# Changes to a nanobody designed against AseR

The target is the HTH-type transcriptional repressor AseR, from Bacillota: MNRLTNLFKILSDETRLRILVLLFQERCCVCELCGVLNVSQPKISKGLSKLKDLGIVADERKEKFVYYSLKSEDRALLGIIKNIVENIDAYPQLAEDRKNLSDKEKFSSQCCPSY

Starting nanobody (both chains are numbered sequentially): EVQLLESGGGEVQPGGSLRLSCAASGFIFILFSMSWYRQAPGKQREWVSTINHLDNIGYAESVKGRFTISRDNAKNTLYLQMSSLRAEDTAVYYCAARHGGYNLRKLTNEKIYDYWGQGTLVTVKP

Predicted complex (target, then binder):
């Protein structure tokens, strides 16, 4: 079985899907992802680790924070996520996540420095 | 290496038109929100227009109806079509890029942009 089937297996996990939809919209540190998604840090970190191992996300140090962003050049993946975001109001959980994303800075003060 | 290279600036008479281009490389263009800023001599840099990675568009009030922003994701190029130019449009125009950015209102803050071009001069004769 091929790249396309593996792509859907990646997207079938709720936490990974919500992380990808958020990171398509905005780069985030771990604490922002935890707060916006209302998901425990171990679960977020596990999802990010999997996505990073697959080359789909990357982390970057900016001053004292570590931010995650999408890095994949896979057109199928990016097209699927873009379509979901463009129709986000059809998906109540994802629409709530975007609403919480607007105030993500209230969670970022709790992120540890990148050391 | 990220590069943003603006072109298309020059001198124009009042009421004239120019098209600016910004060629981008070194990042995944479709994931980035793109903006135009401008800086007139002796003034602070000001936001002109944004097209985010979801193709939502915003304009500063001073340019609405006269400027049109667009992007070509196949060519990794940002454009600004300027028409009905006035003397107050004289400035160095800068291309700026940042990853993500669904919220257009936050994209007017120049401090969130990761990459900047060197600028292209637009002069509208008095």
């Amino acid at each position: 079985m091929n790249r396309l089937t593996n792509l859907f297996k990646i997207l079938s996990d709720e936490t990974r899907l919500r992380i990808l939809v958020l990171l398509f919209q905005e780069r985030c540190c771990v604490c922002e992802l935890c707060g916006v998604l209302n998901v425990s840090q171990p679960k977020i970190s596990k999802g990010l680790s999997k996505l990073k191992d697959l080359g789909i996300v990357a982390d970057e140090r900016k001053e004292k924070f570590v931010y995650y962003s999408l890095k994949s050049e896979d057109r199928a993946l990016l097209g699927i996520i873009k379509n979901i975001v463009e129709n986000i109001d059809a998906y109540p959980q994802l629409a709530e996540d975007r609403k919480n994303l607007s105030d993500k800075e209230k969670f970022s003060s709790q992120c540890c420095p990148s050391y | 290496e990220v590069q943003l290279l603006e072109s298309g600036g020059g001198e124009v008479q009042p009421g004239g038109s120019l098209r600016l281009s910004c060629a981008a490389s070194g990042f995944i263009f479709i994931l980035f929100s793109m903006s135009w800023y401008r800086q007139a001599p002796g003034k602070q840099r000001e936001w002109v227009s944004t097209i985010n990675h979801l193709d939502n568009i915003g304009y500063a009030e001073s340019v609405k109806g006269r400027f049109t922003i667009s992007r070509d994701n196949a060519k990794n190029t940002l454009y600004l079509q300027m028409s009905s130019l006035r003397a107050e449009d004289t400035a160095v125009y800068y291309c700026a890029a940042r990853h993500g950015g669904y919220n257009l209102r936050k994209l007017t803050n120049e401090k969130i942009y990761d990459y900047w071009g060197q600028g292209t001069l637009v002069t509208v004769k008095p």

All structures and outcomes here come from computational prediction, not from measurement.

## H53N and H99N

Together, H53N in CDR2 and H99N in CDR3 give a large predicted gain over the starting sequence. Binder N53 keeps the histidine's packing against target F24 and its hydrogen bond to that residue's backbone, but no longer rests on Q25. Binder N99 trades packing on target S69 for glancing contacts, while binder L31 picks up target L78. Smaller side chains may fit more easily, though neither change is isolated. This variant becomes the parent sequence.

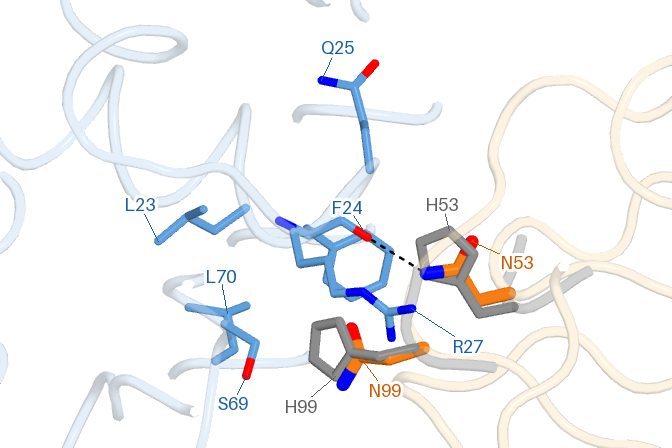
H53N and H99N, with old side chains in gray, new ones in orange, and target residues including F24, Q25 and S69 in blue. Each close-up shows one of several predicted models, with close polar atoms joined by dashes; the text goes by what most predictions agree on, which may be fewer bonds.

## Y102R

Y102R, in CDR3, is predicted to weaken binding greatly. In the parent sequence, Y102 lies against target Q25, R98 and L101 and hydrogen-bonds to the backbone of target S102. The arginine cannot be placed reliably, so repulsion from target R98 is only a possible explanation.

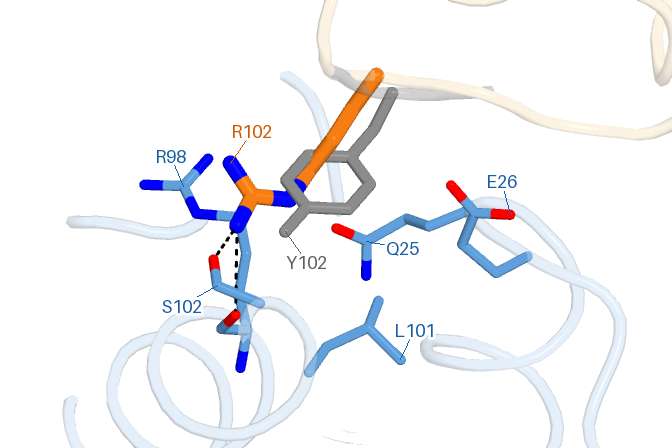
Y102R with target Q25, R98, L101 and S102.

## I28V and G101F

The variant combining I28V in CDR1 with G101F in CDR3 underperforms in silico. Binder I28 covers target K71, S72 and E73, whereas the shorter valine reaches only E73. Binder F101 keeps the backbone hydrogen bond with target Q25 and leans on E26, but the salt bridge from binder R98 to target E26 disappears, as does the bond from binder Y102 to target S102. The added ring may disturb CDR3, although the valine could also contribute.

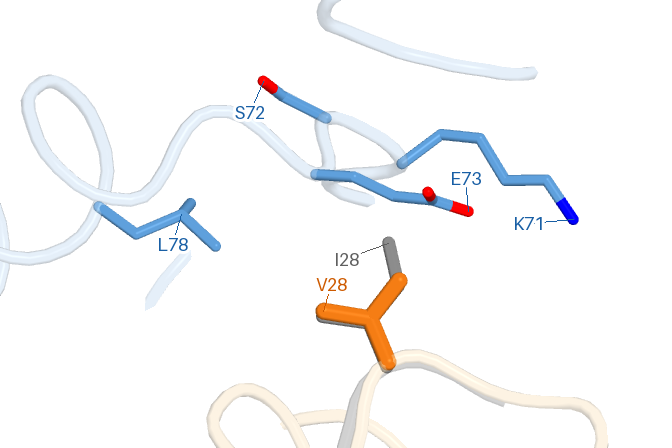
I28V with target K71, S72 and E73.

## I28W and Y102A

Predicted affinity is lower with I28W and Y102A. Despite its size, binder W28 packs only against target K71. Binder A102 retains the backbone bond with target Q25 but has none of the tyrosine's side-chain contacts. A new hydrogen bond from binder N99 to the target L70 backbone apparently does not compensate.

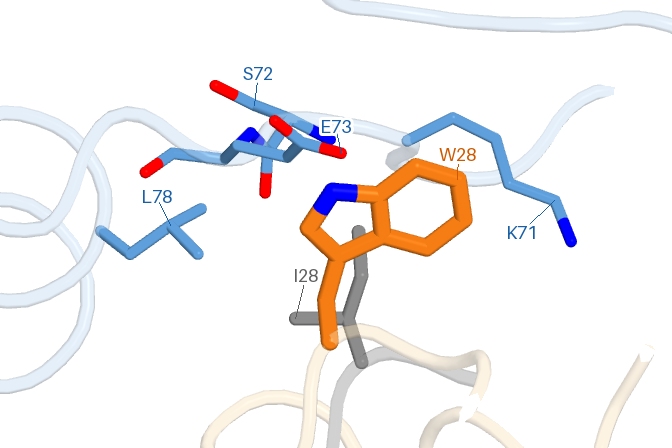
I28W beside target K71, S72 and E73.

## I30E and G101L

Pairing I30E in CDR1 with G101L brings a predicted loss. Binder position 30 exchanges hydrophobic contact with target L78 for a salt bridge to R75. The new leucine meets target E26 but lacks the glycine's backbone bond with Q25, and binder Y102 loses contact with target L101 and S102. As with G101F, a side chain here may unsettle neighbouring residues, though the glutamate could share the cost.

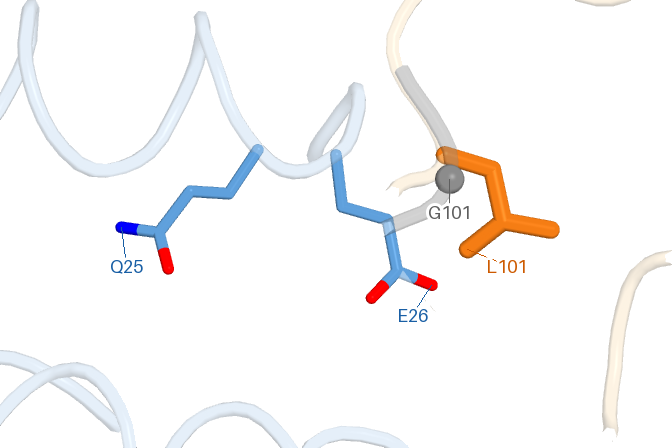
G101L with target Q25 and E26.

## I28F and D55A

I28F with D55A, in CDR2, is predicted to weaken binding. Binder F28 touches target S72 and E73 but gives up K71. Binder A55 makes no lasting contact, so the salt bridge to target K82 goes, along with a close approach to the like-charged E86. The lost attraction may outweigh the relieved repulsion, but its effect cannot be separated from that of I28F.

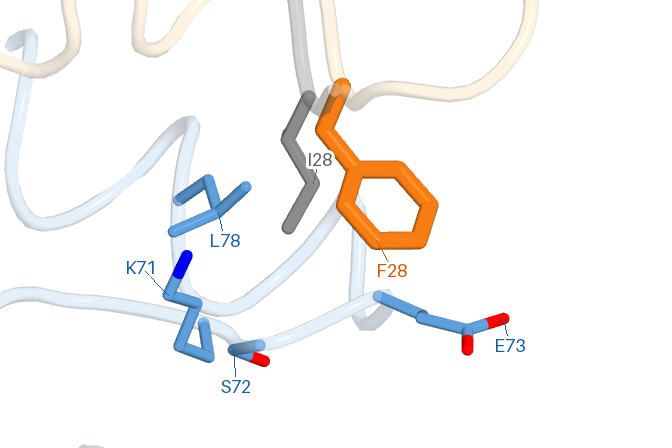
I28F alongside target K71, S72 and E73.

## N53Y

On its own, N53Y produces a large predicted loss. Binder N53 both packs against target F24 and hydrogen-bonds to its backbone. Tyrosine may be too bulky for this spot, but its placement is too uncertain for contacts to explain the result.

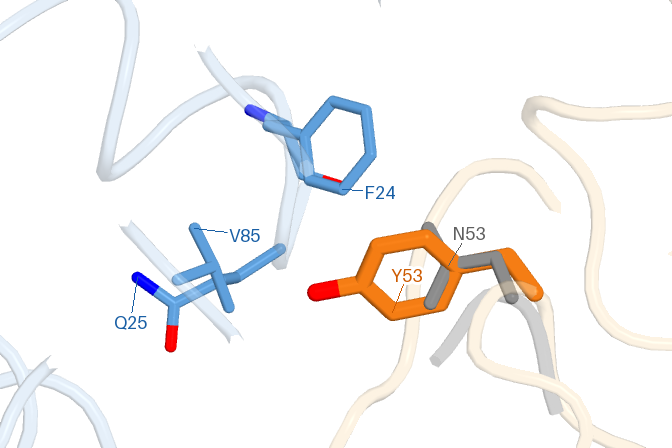
N53Y with target F24, Q25 and V85.

## N53W and Y102L

With N53W and Y102L, predicted affinity is far lower. Neither new residue takes a dependable position, whereas the parent sequence engages target F24 through N53 and target Q25, R98 and L101 through Y102. This variant alone cannot show which change costs more.

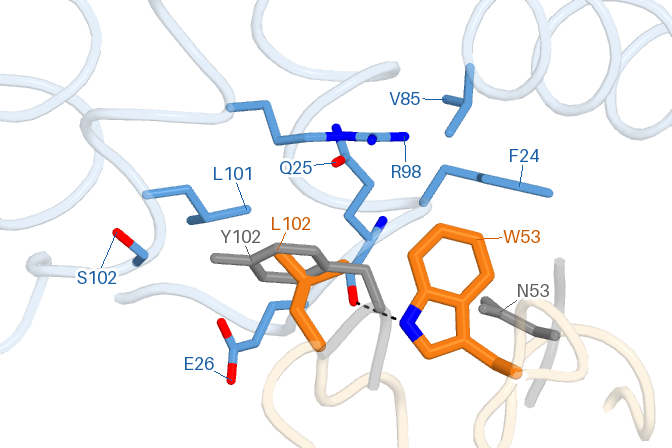
N53W and Y102L with target F24, Q25, R98 and L101.

## I28T

I28T outperforms the parent sequence in silico. Packing along target K71, S72 and E73 gives way to a hydrogen bond with the S72 backbone. Elsewhere, binder N99 gains a bond to the target L70 backbone, and binder Y102 loses its bond to target S102. A small hydroxyl-bearing side chain plausibly suits this polar stretch better than a hydrophobic one. I28T is carried forward.

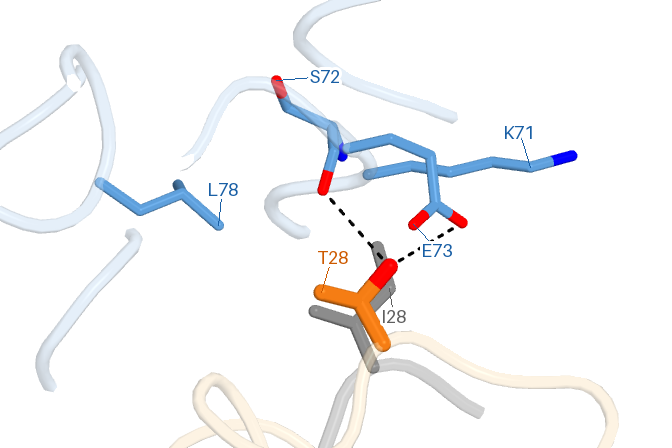
I28T next to target K71, S72 and E73.

## N53Q and Y102I

A large predicted loss follows from N53Q and Y102I. Binder Q53 makes the same kinds of contact with target F24 as asparagine does. Binder I102 stays on target Q25 but no longer reaches target R98 or L101. The lost packing may matter, or the longer glutamine may strain CDR2; the contacts do not settle which.

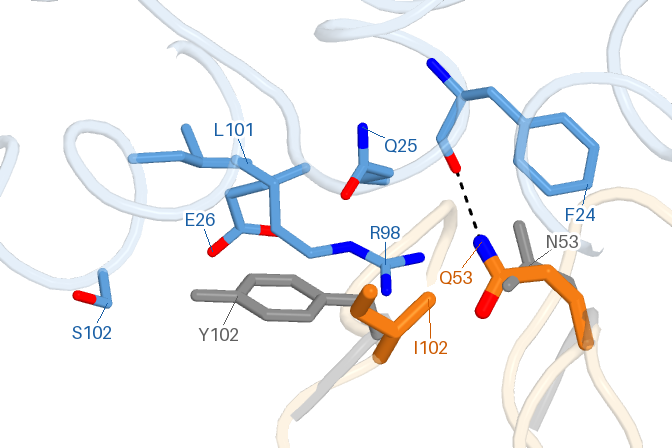
N53Q and Y102I with target F24, Q25, R98 and L101.

## N99Y and I112Y

N99Y and I112Y, both in CDR3, are predicted to strengthen binding. Binder Y99 keeps the hydrogen bond to the target L70 backbone, adds another to that of L23, and nestles against L23, E26, R27 and S69. Binder Y102 also gains packing on target E26. At binder position 112, isoleucine only grazes target R27 and tyrosine makes no consistent contact. The contacts point to Y99, whose ring can fill space while its hydroxyl bonds to backbone, but no variant isolates it. Both changes join the parent sequence.

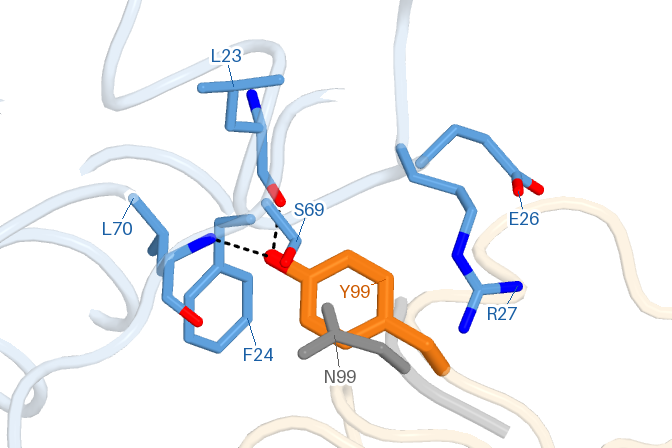
N99Y with target L23, E26, R27, S69 and L70.

## Y102S and D114E

Y102S and D114E, both in CDR3, leave predicted affinity about unchanged. The serine keeps only the tyrosine's packing on target Q25. Binder E114 holds the salt bridge to target R27 but loses the one to K62, while binder Y112 gains a hydrogen bond to target E26. That bond may offset the losses, or the ring at binder position 102 may be dispensable once Y99 is present. Neither change is kept.

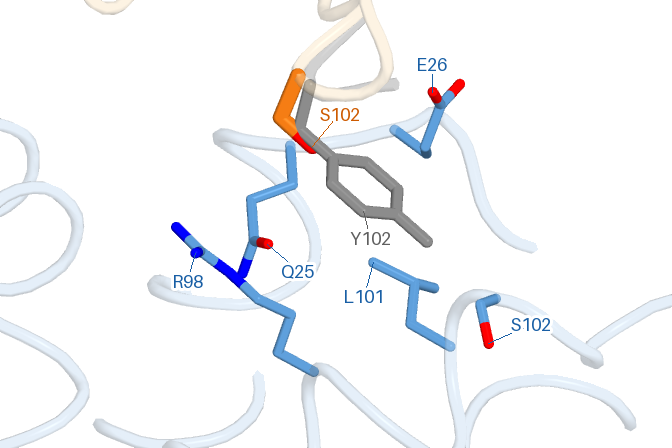
Y102S with target Q25, E26, R98 and L101.

## L31N

L31N, in CDR1, underperforms in silico. Binder L31 sits against the hydrophobic target residues F24 and L70, while asparagine offers a hydrogen bond to the L70 backbone instead. The nonpolar contact seems worth more here than the polar bond.

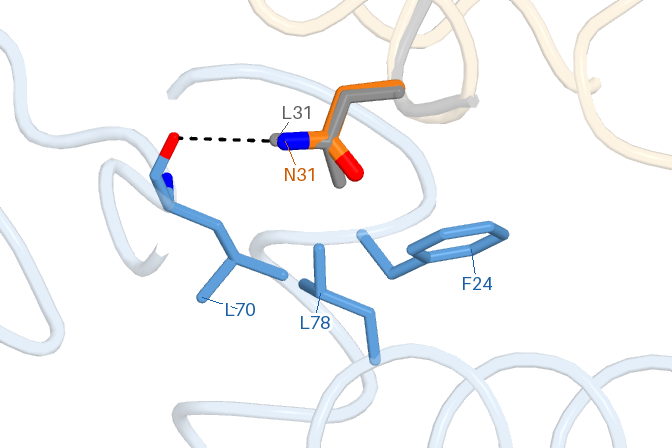
L31N with target F24, L70 and L78.

## I30E and Y99D

Combining I30E with Y99D is predicted to weaken binding sharply. Binder E30 stays against target L78 and forms a salt bridge with R75, but loses packing on K82. Binder D99 pairs with target R27, giving up the tyrosine's backbone bonds and most of its packing. The new charge pairs, and a bond from binder Y112 to target E26, appear to be poor substitutes, though the loss cannot be assigned to either change alone.

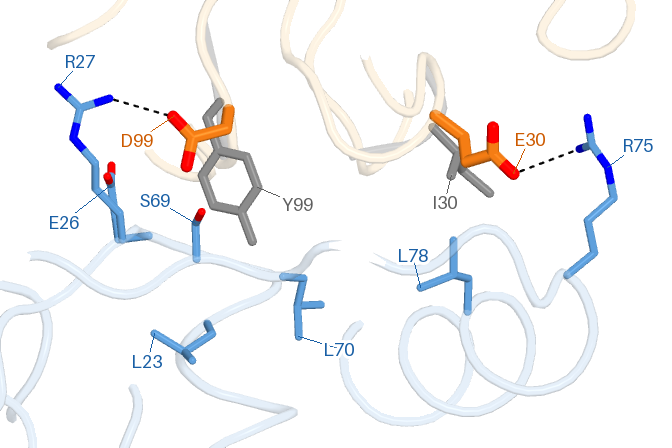
I30E and Y99D with target L23, R27, L70, R75 and L78.

## N53W

N53W alone gives a far lower predicted affinity. Binder W53 preserves the contacts with target F24 and adds packing on Q25, but binder Y102 loses its own packing on Q25. The large ring may crowd CDR3, which fits the general preference for compact asparagine at this position.

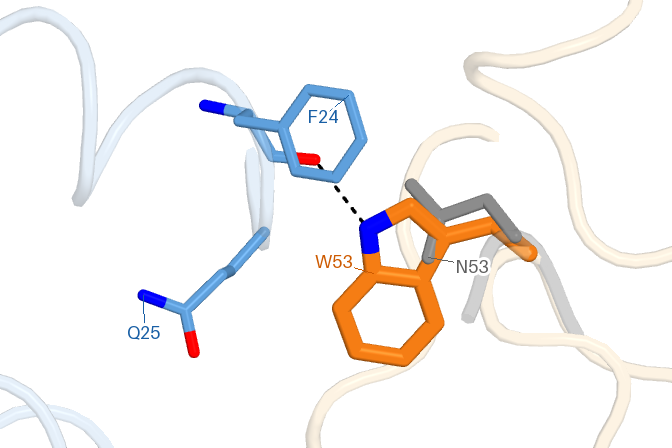
N53W with target F24 and Q25.

## The resulting design

The best design carries I28T, H53N, H99Y (by way of N99) and I112Y. It far outperforms the starting sequence in silico, and its interface is predicted with confidence.

Final sequence: EVQLLESGGGEVQPGGSLRLSCAASGFTFILFSMSWYRQAPGKQREWVSTINNLDNIGYAESVKGRFTISRDNAKNTLYLQMSSLRAEDTAVYYCAARYGGYNLRKLTNEKYYDYWGQGTLVTVKP

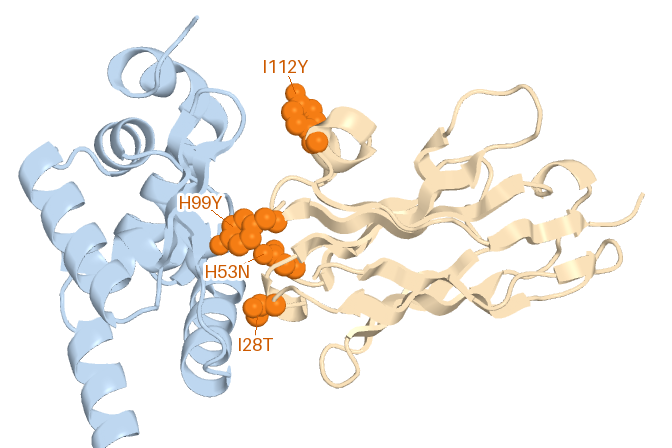
The final complex, with the target in pale blue, the binder in pale orange and side chains that differ from the start as orange spheres.

## What AseR wants from a binder

The predictions favor hydrophobic side chains at binder positions 30, 31 and 54, covering target F24, L70, L78 and V85, although L54 is never varied. Next to these they favor a compact asparagine at 53, bonded to the target F24 backbone. Threonine is preferred at binder position 28, though its bond to target S72 is not among the final design's contacts.

In CDR3, the favored arrangement has tyrosine at 99, reaching the backbone of target L23 and L70, and glycine at 101, bonded to target Q25. Binder Y102 packs broadly, yet serine is tolerated there alongside D114E. Salt bridges complete the modelled interface: binder D55 with target K82, binder R98 with target E26, binder K106 with target E105, and binder D114 with target R27 and K62.

The predictions most clearly disfavor large aromatics at binder position 53, arginine at 102 and asparagine at 31. Paired changes also argue, less firmly, against bulk at 101, acidic residues at 30 or 99, and removing the charge at 55.